Our starting design was an antibody Fv, modelled against a DUF5615 family PIN-like protein from Pseudomonadota.

Target: MKPPLLVNENFPAPALKRLRAAGFDVVAVTENMPGASDRVVLERARELGRWLVTFDRDYGELVFLHELQPPPAIVFIRQAPVPPDAPAEWLTSLLSDPALQAGYFITLGSKTIRRRALPQVA

Starting design: VH: EVQLQQSGAEIVRSGASVKLSCAASGFDVTLNVMHWVKQRPEQGLEWIGWILDLIDKTAYAPKFQGKATMTADTSSNTAYLQLSRLTSEDTAVYFCNGAQITDSGALERYWGQGTTLTVSS VL: DVLMTQTPLSLPVSLGDQASISCRSSQSLLNSYGITLLEWYLQKPGQSPKLLIYKVSNRASGVPDRFSGSGSGTDFTLKISRVEAEDLGVYYCFQSSSSAFTFGGGTKLEIK

Folding the sequences together gives this model.
């Protein structure tokens, strides 16, 4: 599937270019809202109906401990982006899984993929 | 049914370390937030910290920074609390607590039965 | 650290009385996201704490409707409309709105 994405500020430019060339619809924090706080980025992803992609563990804290309303999905990448375009390959591989659906917090590690349902907040 | 089963009572000498465990069934300790709470004899509750293994993050109350180390193990579905350089002030009951927001938005909190730690001189 | 002050420290009651327990925080528990993460617990002798109220006023599953929570900012109250014997024990407020979570000192509900 190719859900609409929002990539956080630390997302490498070479990976962003590669994702767009592969036909993903990607909004980048560096282009649209540079310097925005984690709260603002999370809210914007939710408002736009976009899957948030981040290297920052703090988005997990915001939704699971502070109970902020989540976007359709969050992808937390737990590996260094080396080479800089590698995240495009990782995301393309992840999103090719036909069993993958919205509504999850996904930890994307070098050896494992872990998923937890995003909390529903009234 | 969720159950958190904590390890048995410990008597440990001053200056040593101890590792307490909290094994879960019906609840994944690595996908949910786990808390640890201390209660000294006839005293109130003290929050030690939380661990969320899913995001590889811990947070500790300042009093427990350097004293406590929380870990979690996926294969055994067990959370651990290690306490170092034990003193008589560490004599307490230690509780684990798992927190989960349900599909309906309600908060569920599951408590272990507590582990009594006695630090002898 | 956010200091949580409970009053009274001890609350003797007769069965059937209304009981009211106060929790005051040293700073507002309304976080920057517009959420107040304030909980109430009951701990009976020899038992683990039990969640009664979360997010100021929401009763946890299985908690009788004689328990109610209210408040905002720095001032919070737990009320028991008609005390029953099973309600005896120590009540704690708990905040998770700050980076270091804290309990109140406790209020012992006991029979006169």
């Amino acid at each position: 599937m190719k859900p609409p994405l929002l990539v956080n500020e630390n997302f490498p430019a070479p990976a962003l270019k590669r994702l767009r060339a592969a036909g993903f619809d990607v909004v980048a924090v560096t282009e649209n809202m540079p310097g925005a706080s984690d709260r603002v980025v999370l809210e914007r992803a939710r408002e736009l109906g976009r899957w948030l992609v981040t290297f920052d563990r703090d988005y997990g804290e915001l939704v699971f401990l502070h109970e902020l309303q989540p976007p359709p999905a969050i992808v937390f990448i737990r590996q260094a982006p080396v080479p800089p375009d590698a995240p495009a390959e990782w995301l393309t591989s992840l999103l090719s899984d036909p069993a993958l659906q919205a509504g999850y917090f996904i930890t994307l590690g070098s050896k494992t993929i872990r998923r937890r349902a995003l909390p529903q907040v009234a | 049914e969720v159950q958190l089963q904590q390890s048995g009572a410990e008597i440990v000498r001053s200056g040593a370390s101890v590792k307490l465990s909290c094994a879960a069934s019906g609840f994944d300790v690595t996908l949910n937030v786990m808390h640890w709470v201390k209660q000294r004899p006839e005293q109130g509750l003290e929050w030690i910290g939380w661990i969320l293994d899913l995001i590889d993050k811990t947070a500790y109350a300042p009093k427990f920074q350097g004293k406590a180390t929380m870990t979690a193990d996926t294969s055994s579905n067990t959370a651990y609390l290690q306490l170092s350089r034990l003193t008589s002030e560490d004599t307490a009951v230690y509780f684990c607590n798992g927190a989960q927001i349900t599909d309906s938005g309600a908060l569920e909190r599951y408590w272990g039965q507590g582990t009594t730690l006695t630090v002898s001189s | 650290d956010v200091l949580m002050t409970q009053t009274p420290l001890s609350l003797p009651v007769s069965l059937g009385d209304q009981a009211s327990i106060s929790c005051r925080s040293s700073q507002s528990l309304l976080n920057s996201y517009g959420i107040t993460l304030l909980e109430w617990y009951l701990q009976k002798p020899g038992q683990s704490p039990k969640l009664l109220i979360y997010k100021v006023s929401n009763r946890a599953s299985g908690v009788p409707d004689r328990f109610s929570g209210s408040g905002s900012g720095t001032d919070f109250t737990l009320k028991i409309s008609r005390v029953e014997a099973e309600d005896l024990g120590v009540y704690y407020c708990f905040q998770s709105s700050s980076s270091a979570f804290t309990f109140g000192g406790g209020t012992k509900l006991e029979i006169k």

Binder residues carry H: for the heavy chain or L: for the light, target residues have no prefix, and numbering runs sequentially along each chain. Every structure and binding outcome here came from a prediction model, not from measurement.

The antibody sat across the target's helical stretch from Arg57 to His66. CDR-H2 met that helix and the neighbouring strands, while CDR-H1 hydrogen-bonded to Arg114 and Arg116. CDR-H3 reached Glu67 and Pro119, and the light chain covered the helix's end. Each candidate was built on the working design, the best so far, and compared with it.

## Candidate 1: an isomer in CDR-H3

H:Ile101Leu left predicted affinity essentially unchanged. Leucine lay against Glu67 and Pro119 just as isoleucine had, so moving the branch seemed to matter little. We kept the starting design.

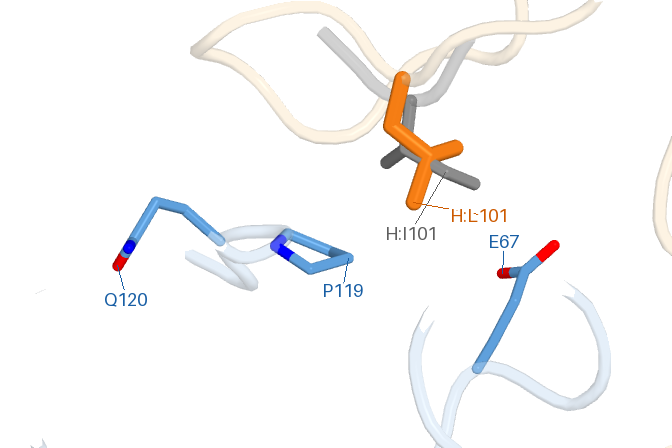
H:Ile101Leu near Glu67, Pro119 and Gln120, with the old side chain gray, the new one orange and target residues blue. In every panel, a dashed line is a polar contact in that particular model; the text follows the consensus of the predictions, so the two can differ.

## Candidate 2: histidine in CDR-H2

H:Leu52His was predicted to destabilize the complex severely and was dropped. Histidine still touched Phe64, but nearby H:Ile55 shifted toward that ring and away from Arg57 and Phe76. A flat, polar side chain may have disturbed the loop's seating.

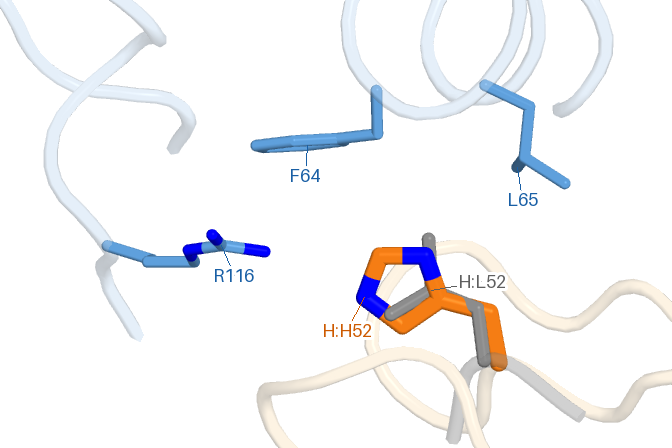
H:Leu52His beside Phe64, Leu65 and Arg116.

## Candidate 3: one replacement in each chain

H:Lys57His + L:Tyr33Lys was far inferior by the score, and we discarded it. Histidine traded salt bridges with Asp58 and Glu61 for a hydrogen bond to Glu61. Of the tyrosine's contacts with Arg39, Leu62, His66 and Leu68, lysine kept only the last, and it brought positive charge near Arg46. Either replacement could have been costly.

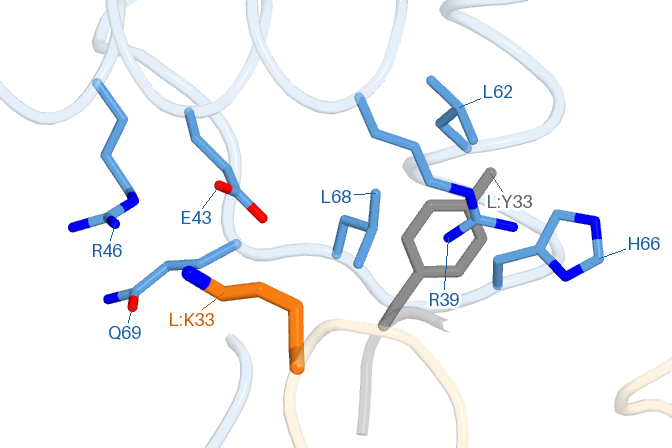
L:Tyr33Lys among Arg39, Arg46, Leu62, His66 and Leu68.

## Candidate 4: glycine and tyrosine

With H:Leu31Gly + L:Phe101Tyr, predicted affinity fell, so neither was kept. Glycine preserved the backbone hydrogen bond to Arg116 but lost leucine's packing against Arg114 and Arg116. Tyrosine only grazed Leu65, where phenylalanine had rested. We could not separate the two losses.

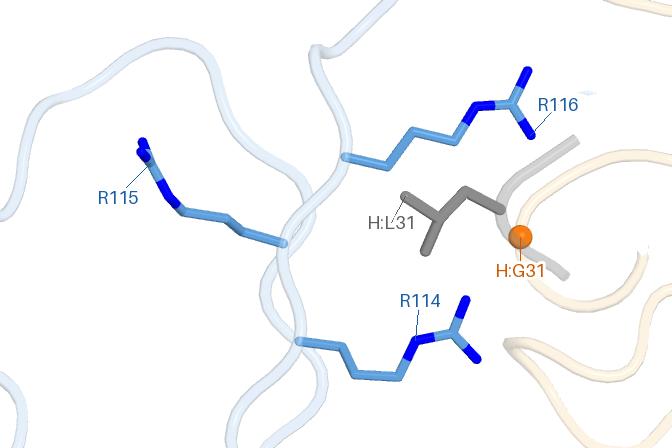
H:Leu31Gly beside Arg114, Arg115 and Arg116.

## Candidate 5: two positions in CDR-H3

H:Ile101Leu + H:Asp103Val was predicted to stabilize the complex and became the working design. Leucine now reached Phe64 as well as Glu67 and Pro119. Aspartate had hardly met Gln120, whereas valine formed a backbone-to-backbone hydrogen bond with it. Since leucine alone had been neutral, valine probably supplied the gain, alone or with leucine, perhaps by favoring an extended backbone.

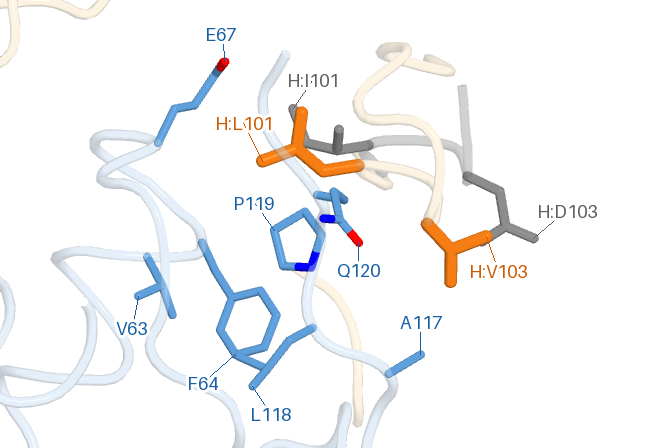
H:Ile101Leu + H:Asp103Val near Phe64, Glu67, Pro119 and Gln120.

## Candidate 6: a ring at H:55

H:Ile55Phe was much less likely to bind, by the model, and was rejected. Isoleucine had nestled among Arg57, Gly60, Glu61, Phe76 and Phe105, with a backbone hydrogen bond to Arg57. Phenylalanine yielded no reliable binding arrangement, suggesting a pocket too snug for the ring.

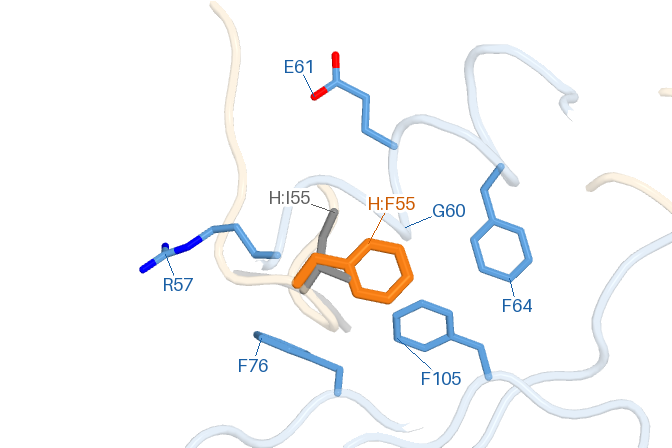
H:Ile55Phe among Arg57, Gly60, Glu61, Phe76 and Phe105.

## Candidate 7: two positions in CDR-L1

L:Ser32Arg + L:Ile35Val was level by the score, and the working design stood. Arginine, like serine, only brushed Arg39. Valine gave up isoleucine's packing on Glu67 and merely skimmed it and His66, hinting that this packing contributed little.

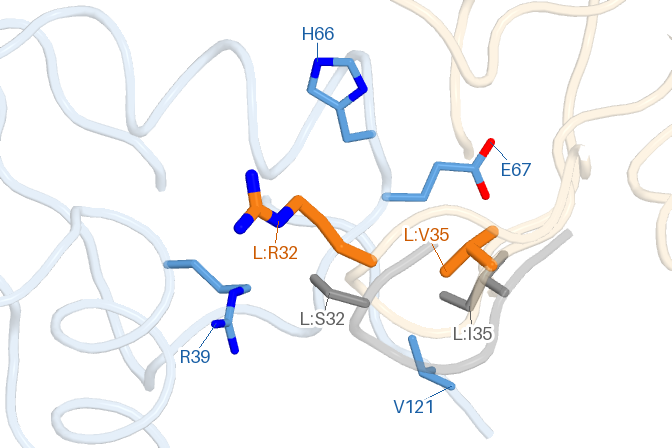
L:Ser32Arg + L:Ile35Val near Arg39, His66 and Glu67.

## Candidate 8: proline in CDR-H3

Predicted affinity was lower for H:Ala99Pro, which we set aside. Neither residue touched the target consistently, yet H:Leu101 lost Phe64 and Glu67, and H:Val103 lost its bond to Gln120. Proline's constrained backbone probably redirected the loop.

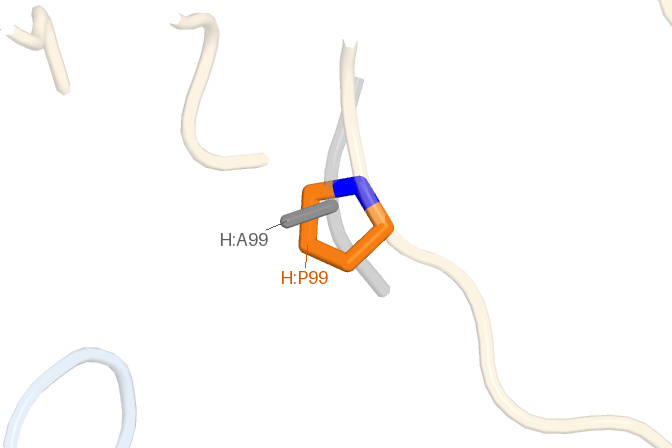
H:Ala99Pro, with no target residue close enough to draw.

## Candidate 9: phenylalanine and leucine

H:Leu52Phe + L:Ile35Leu was inferior by the score and went no further. The light-chain leucine kept the Glu67 contact. Phenylalanine added Leu65 to Phe64, but L:Phe101 lost Leu65, and H:Ile55 again left Arg57 and Phe76. Crowding by the ring was plausible, though the pairing prevented a firm attribution.

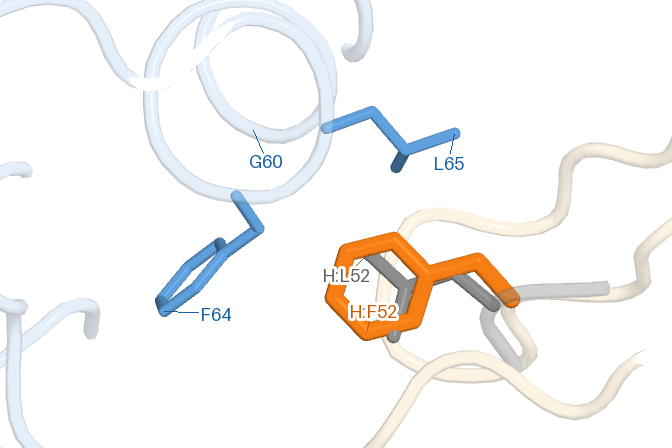
H:Leu52Phe beside Gly60, Phe64 and Leu65.

## Candidate 10: glycine in CDR-L3

L:Ser98Gly was about as likely to bind as the working design, by the model, and was not adopted. Neither residue made lasting contact with the target. Elsewhere, L:Ser32 gained a backbone hydrogen bond to Arg39, with no evident benefit.

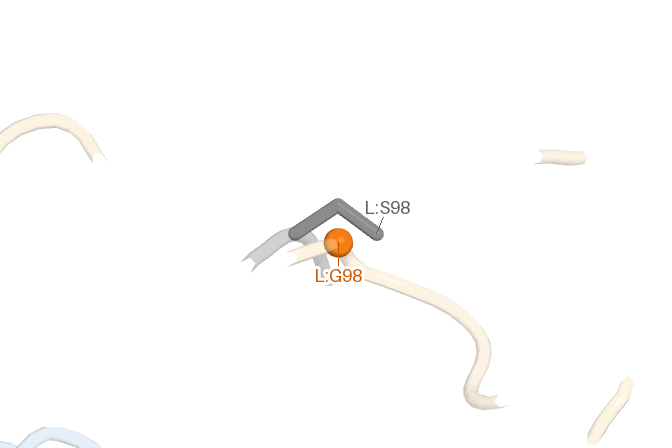
L:Ser98Gly, with no target residue near enough to show.

## Candidate 11: valine at H:52

H:Leu52Val sharply lowered predicted affinity, so leucine stayed. Valine lost Phe64 and scarcely reached Leu65. H:Leu101 also left Phe64, and H:Ile55 slipped off Arg57 and Phe76. That slip accompanied histidine, phenylalanine and valine alike, suggesting that leucine's particular shape helped position H:Ile55.

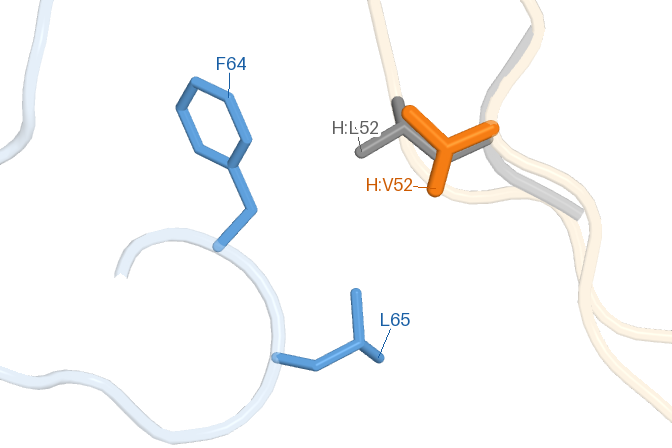
H:Leu52Val beside Phe64 and Leu65.

## Candidate 12: neighbours in CDR-H2

H:Leu54Ile + H:Ile55Arg was predicted to destabilize the complex greatly and was abandoned. Leucine had lain against Phe105, Arg114 and Arg116, its backbone bonded to Thr107, but the model could not place this variant confidently. Arginine, long and charged, seemed ill suited to the largely hydrophobic pocket beside Arg57, although the other replacement may have contributed.

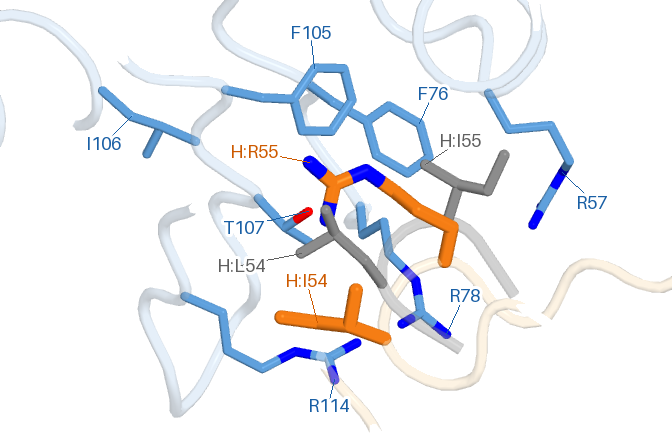
H:Leu54Ile + H:Ile55Arg laid onto the working design's pose, near Arg57, Phe76, Arg78, Phe105 and Thr107.

## Candidate 13: lysine in CDR-L1

L:Ile35Lys was superior by the score and became the working design. Isoleucine had packed against Glu67; lysine only skirted it and His66, while L:Lys55 gained packing on Glu67. Positive charge near that glutamate may have helped, but the contacts did not clearly explain the gain.

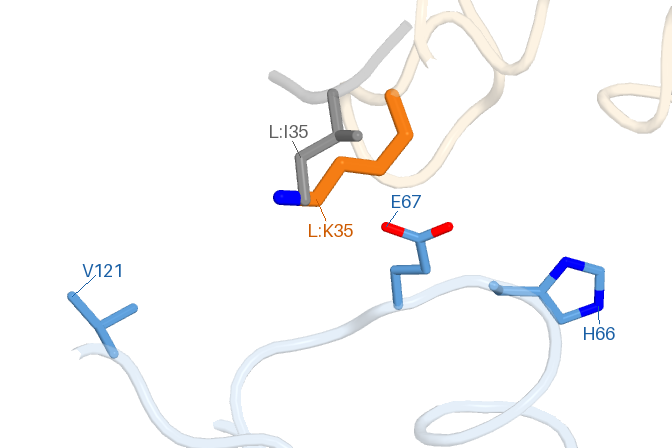
L:Ile35Lys near His66, Glu67 and Val121.

## Candidate 14: lysine at H:100

H:Gln100Lys made no appreciable difference to predicted affinity, so glutamine remained. Both side chains made only glancing contact with Arg116, probably too little for the added charge to matter.

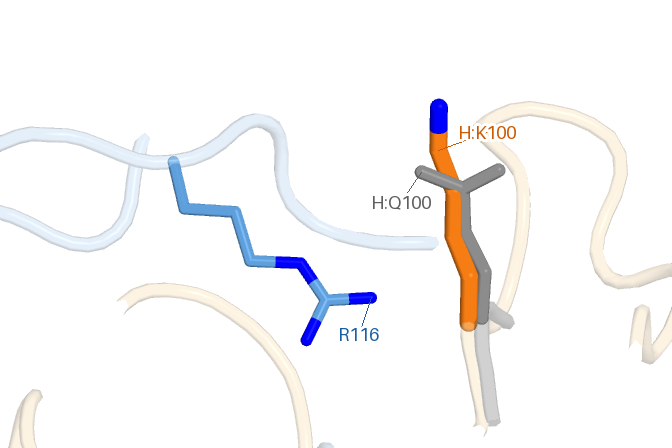
H:Gln100Lys near Arg116.

## Candidate 15: larger side chains in CDR-H2

By the model, H:Leu54Phe + H:Asp56Glu was less likely to bind, and we declined it. Glutamate kept the Arg78 salt bridge and added one to Arg57. Phenylalanine gained packing on Phe64 and Thr107 but lost Arg114 and the backbone bond to Thr107. H:Asp53 also lost its Arg114 salt bridge, and H:Ile55 its Glu61 contact. Together, the larger residues may have displaced the loop.

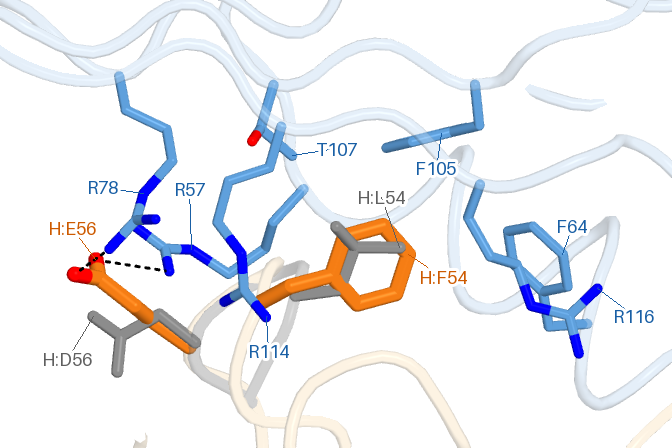
H:Leu54Phe + H:Asp56Glu among Arg57, Phe64, Arg78, Phe105, Thr107 and Arg114.

## Candidate 16: lysine at H:99

H:Ala99Lys raised predicted affinity and was carried forward. Where alanine had made no persistent contact, lysine formed a salt bridge with Glu67 and a hydrogen bond to the Leu65 backbone. H:Val33 gained Phe64 and L:Leu37 gained His66, while packing of H:Leu31 on Arg114 and L:Lys55 on Glu67 lapsed. Lysine's reach and charge apparently suited the end of this helix.

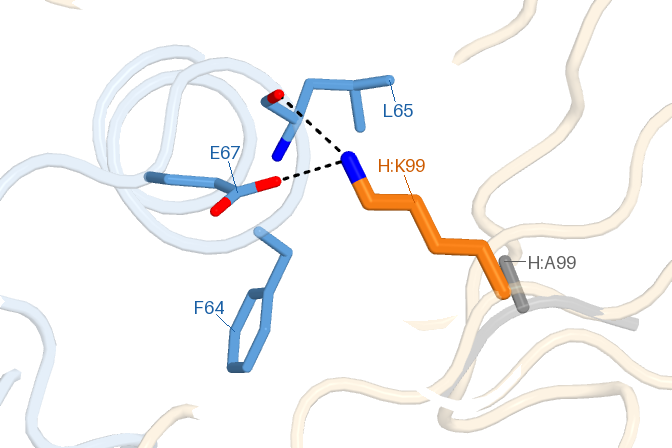
H:Ala99Lys beside Phe64, Leu65 and Glu67.

## The resulting design

The best design combined H:Ala99Lys + H:Ile101Leu + H:Asp103Val + L:Ile35Lys. It was far superior to the start by the score, with a confidently predicted interface.

Final design: VH: EVQLQQSGAEIVRSGASVKLSCAASGFDVTLNVMHWVKQRPEQGLEWIGWILDLIDKTAYAPKFQGKATMTADTSSNTAYLQLSRLTSEDTAVYFCNGKQLTVSGALERYWGQGTTLTVSS VL: DVLMTQTPLSLPVSLGDQASISCRSSQSLLNSYGKTLLEWYLQKPGQSPKLLIYKVSNRASGVPDRFSGSGSGTDFTLKISRVEAEDLGVYYCFQSSSSAFTFGGGTKLEIK

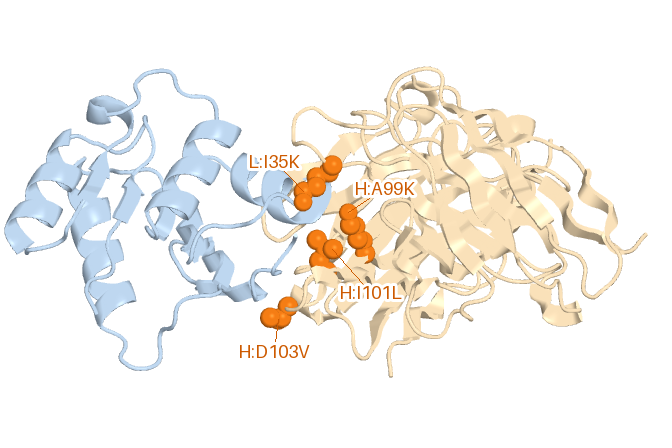
The whole final complex, with the target pale blue, the binder pale orange and side chains that differ from the start as orange spheres.

So what did this target want? The predictions favored aliphatic side chains of the original shapes in CDR-H2: H:Ile55 in the pocket by Phe76 and Phe105, H:Leu52 on Phe64, and H:Leu54 against Phe105 and Arg116. Around them, H:Asp53 and H:Asp56 paired with target arginines, and H:Lys57 with Asp58 and Glu61. CDR-H1 hydrogen-bonded to Arg114 and Arg116, while aromatic H:Trp50, L:Tyr33 and L:Phe101 covered the helix.

The predicted gains came around Glu67 and the target's tail. They favored lysine at H:99, lysine at L:35, which ultimately bonded to the Ala122 backbone, and leucine at H:101 with valine at H:103, whose backbone paired with Gln120.

The predictions argued against bulk at H:55, reshaping H:52 and proline at H:99. More tentatively, since these came only in pairs, they disfavored arginine at H:55, enlarging H:54 and H:56, and giving up H:Leu31, H:Lys57, L:Tyr33 or L:Phe101.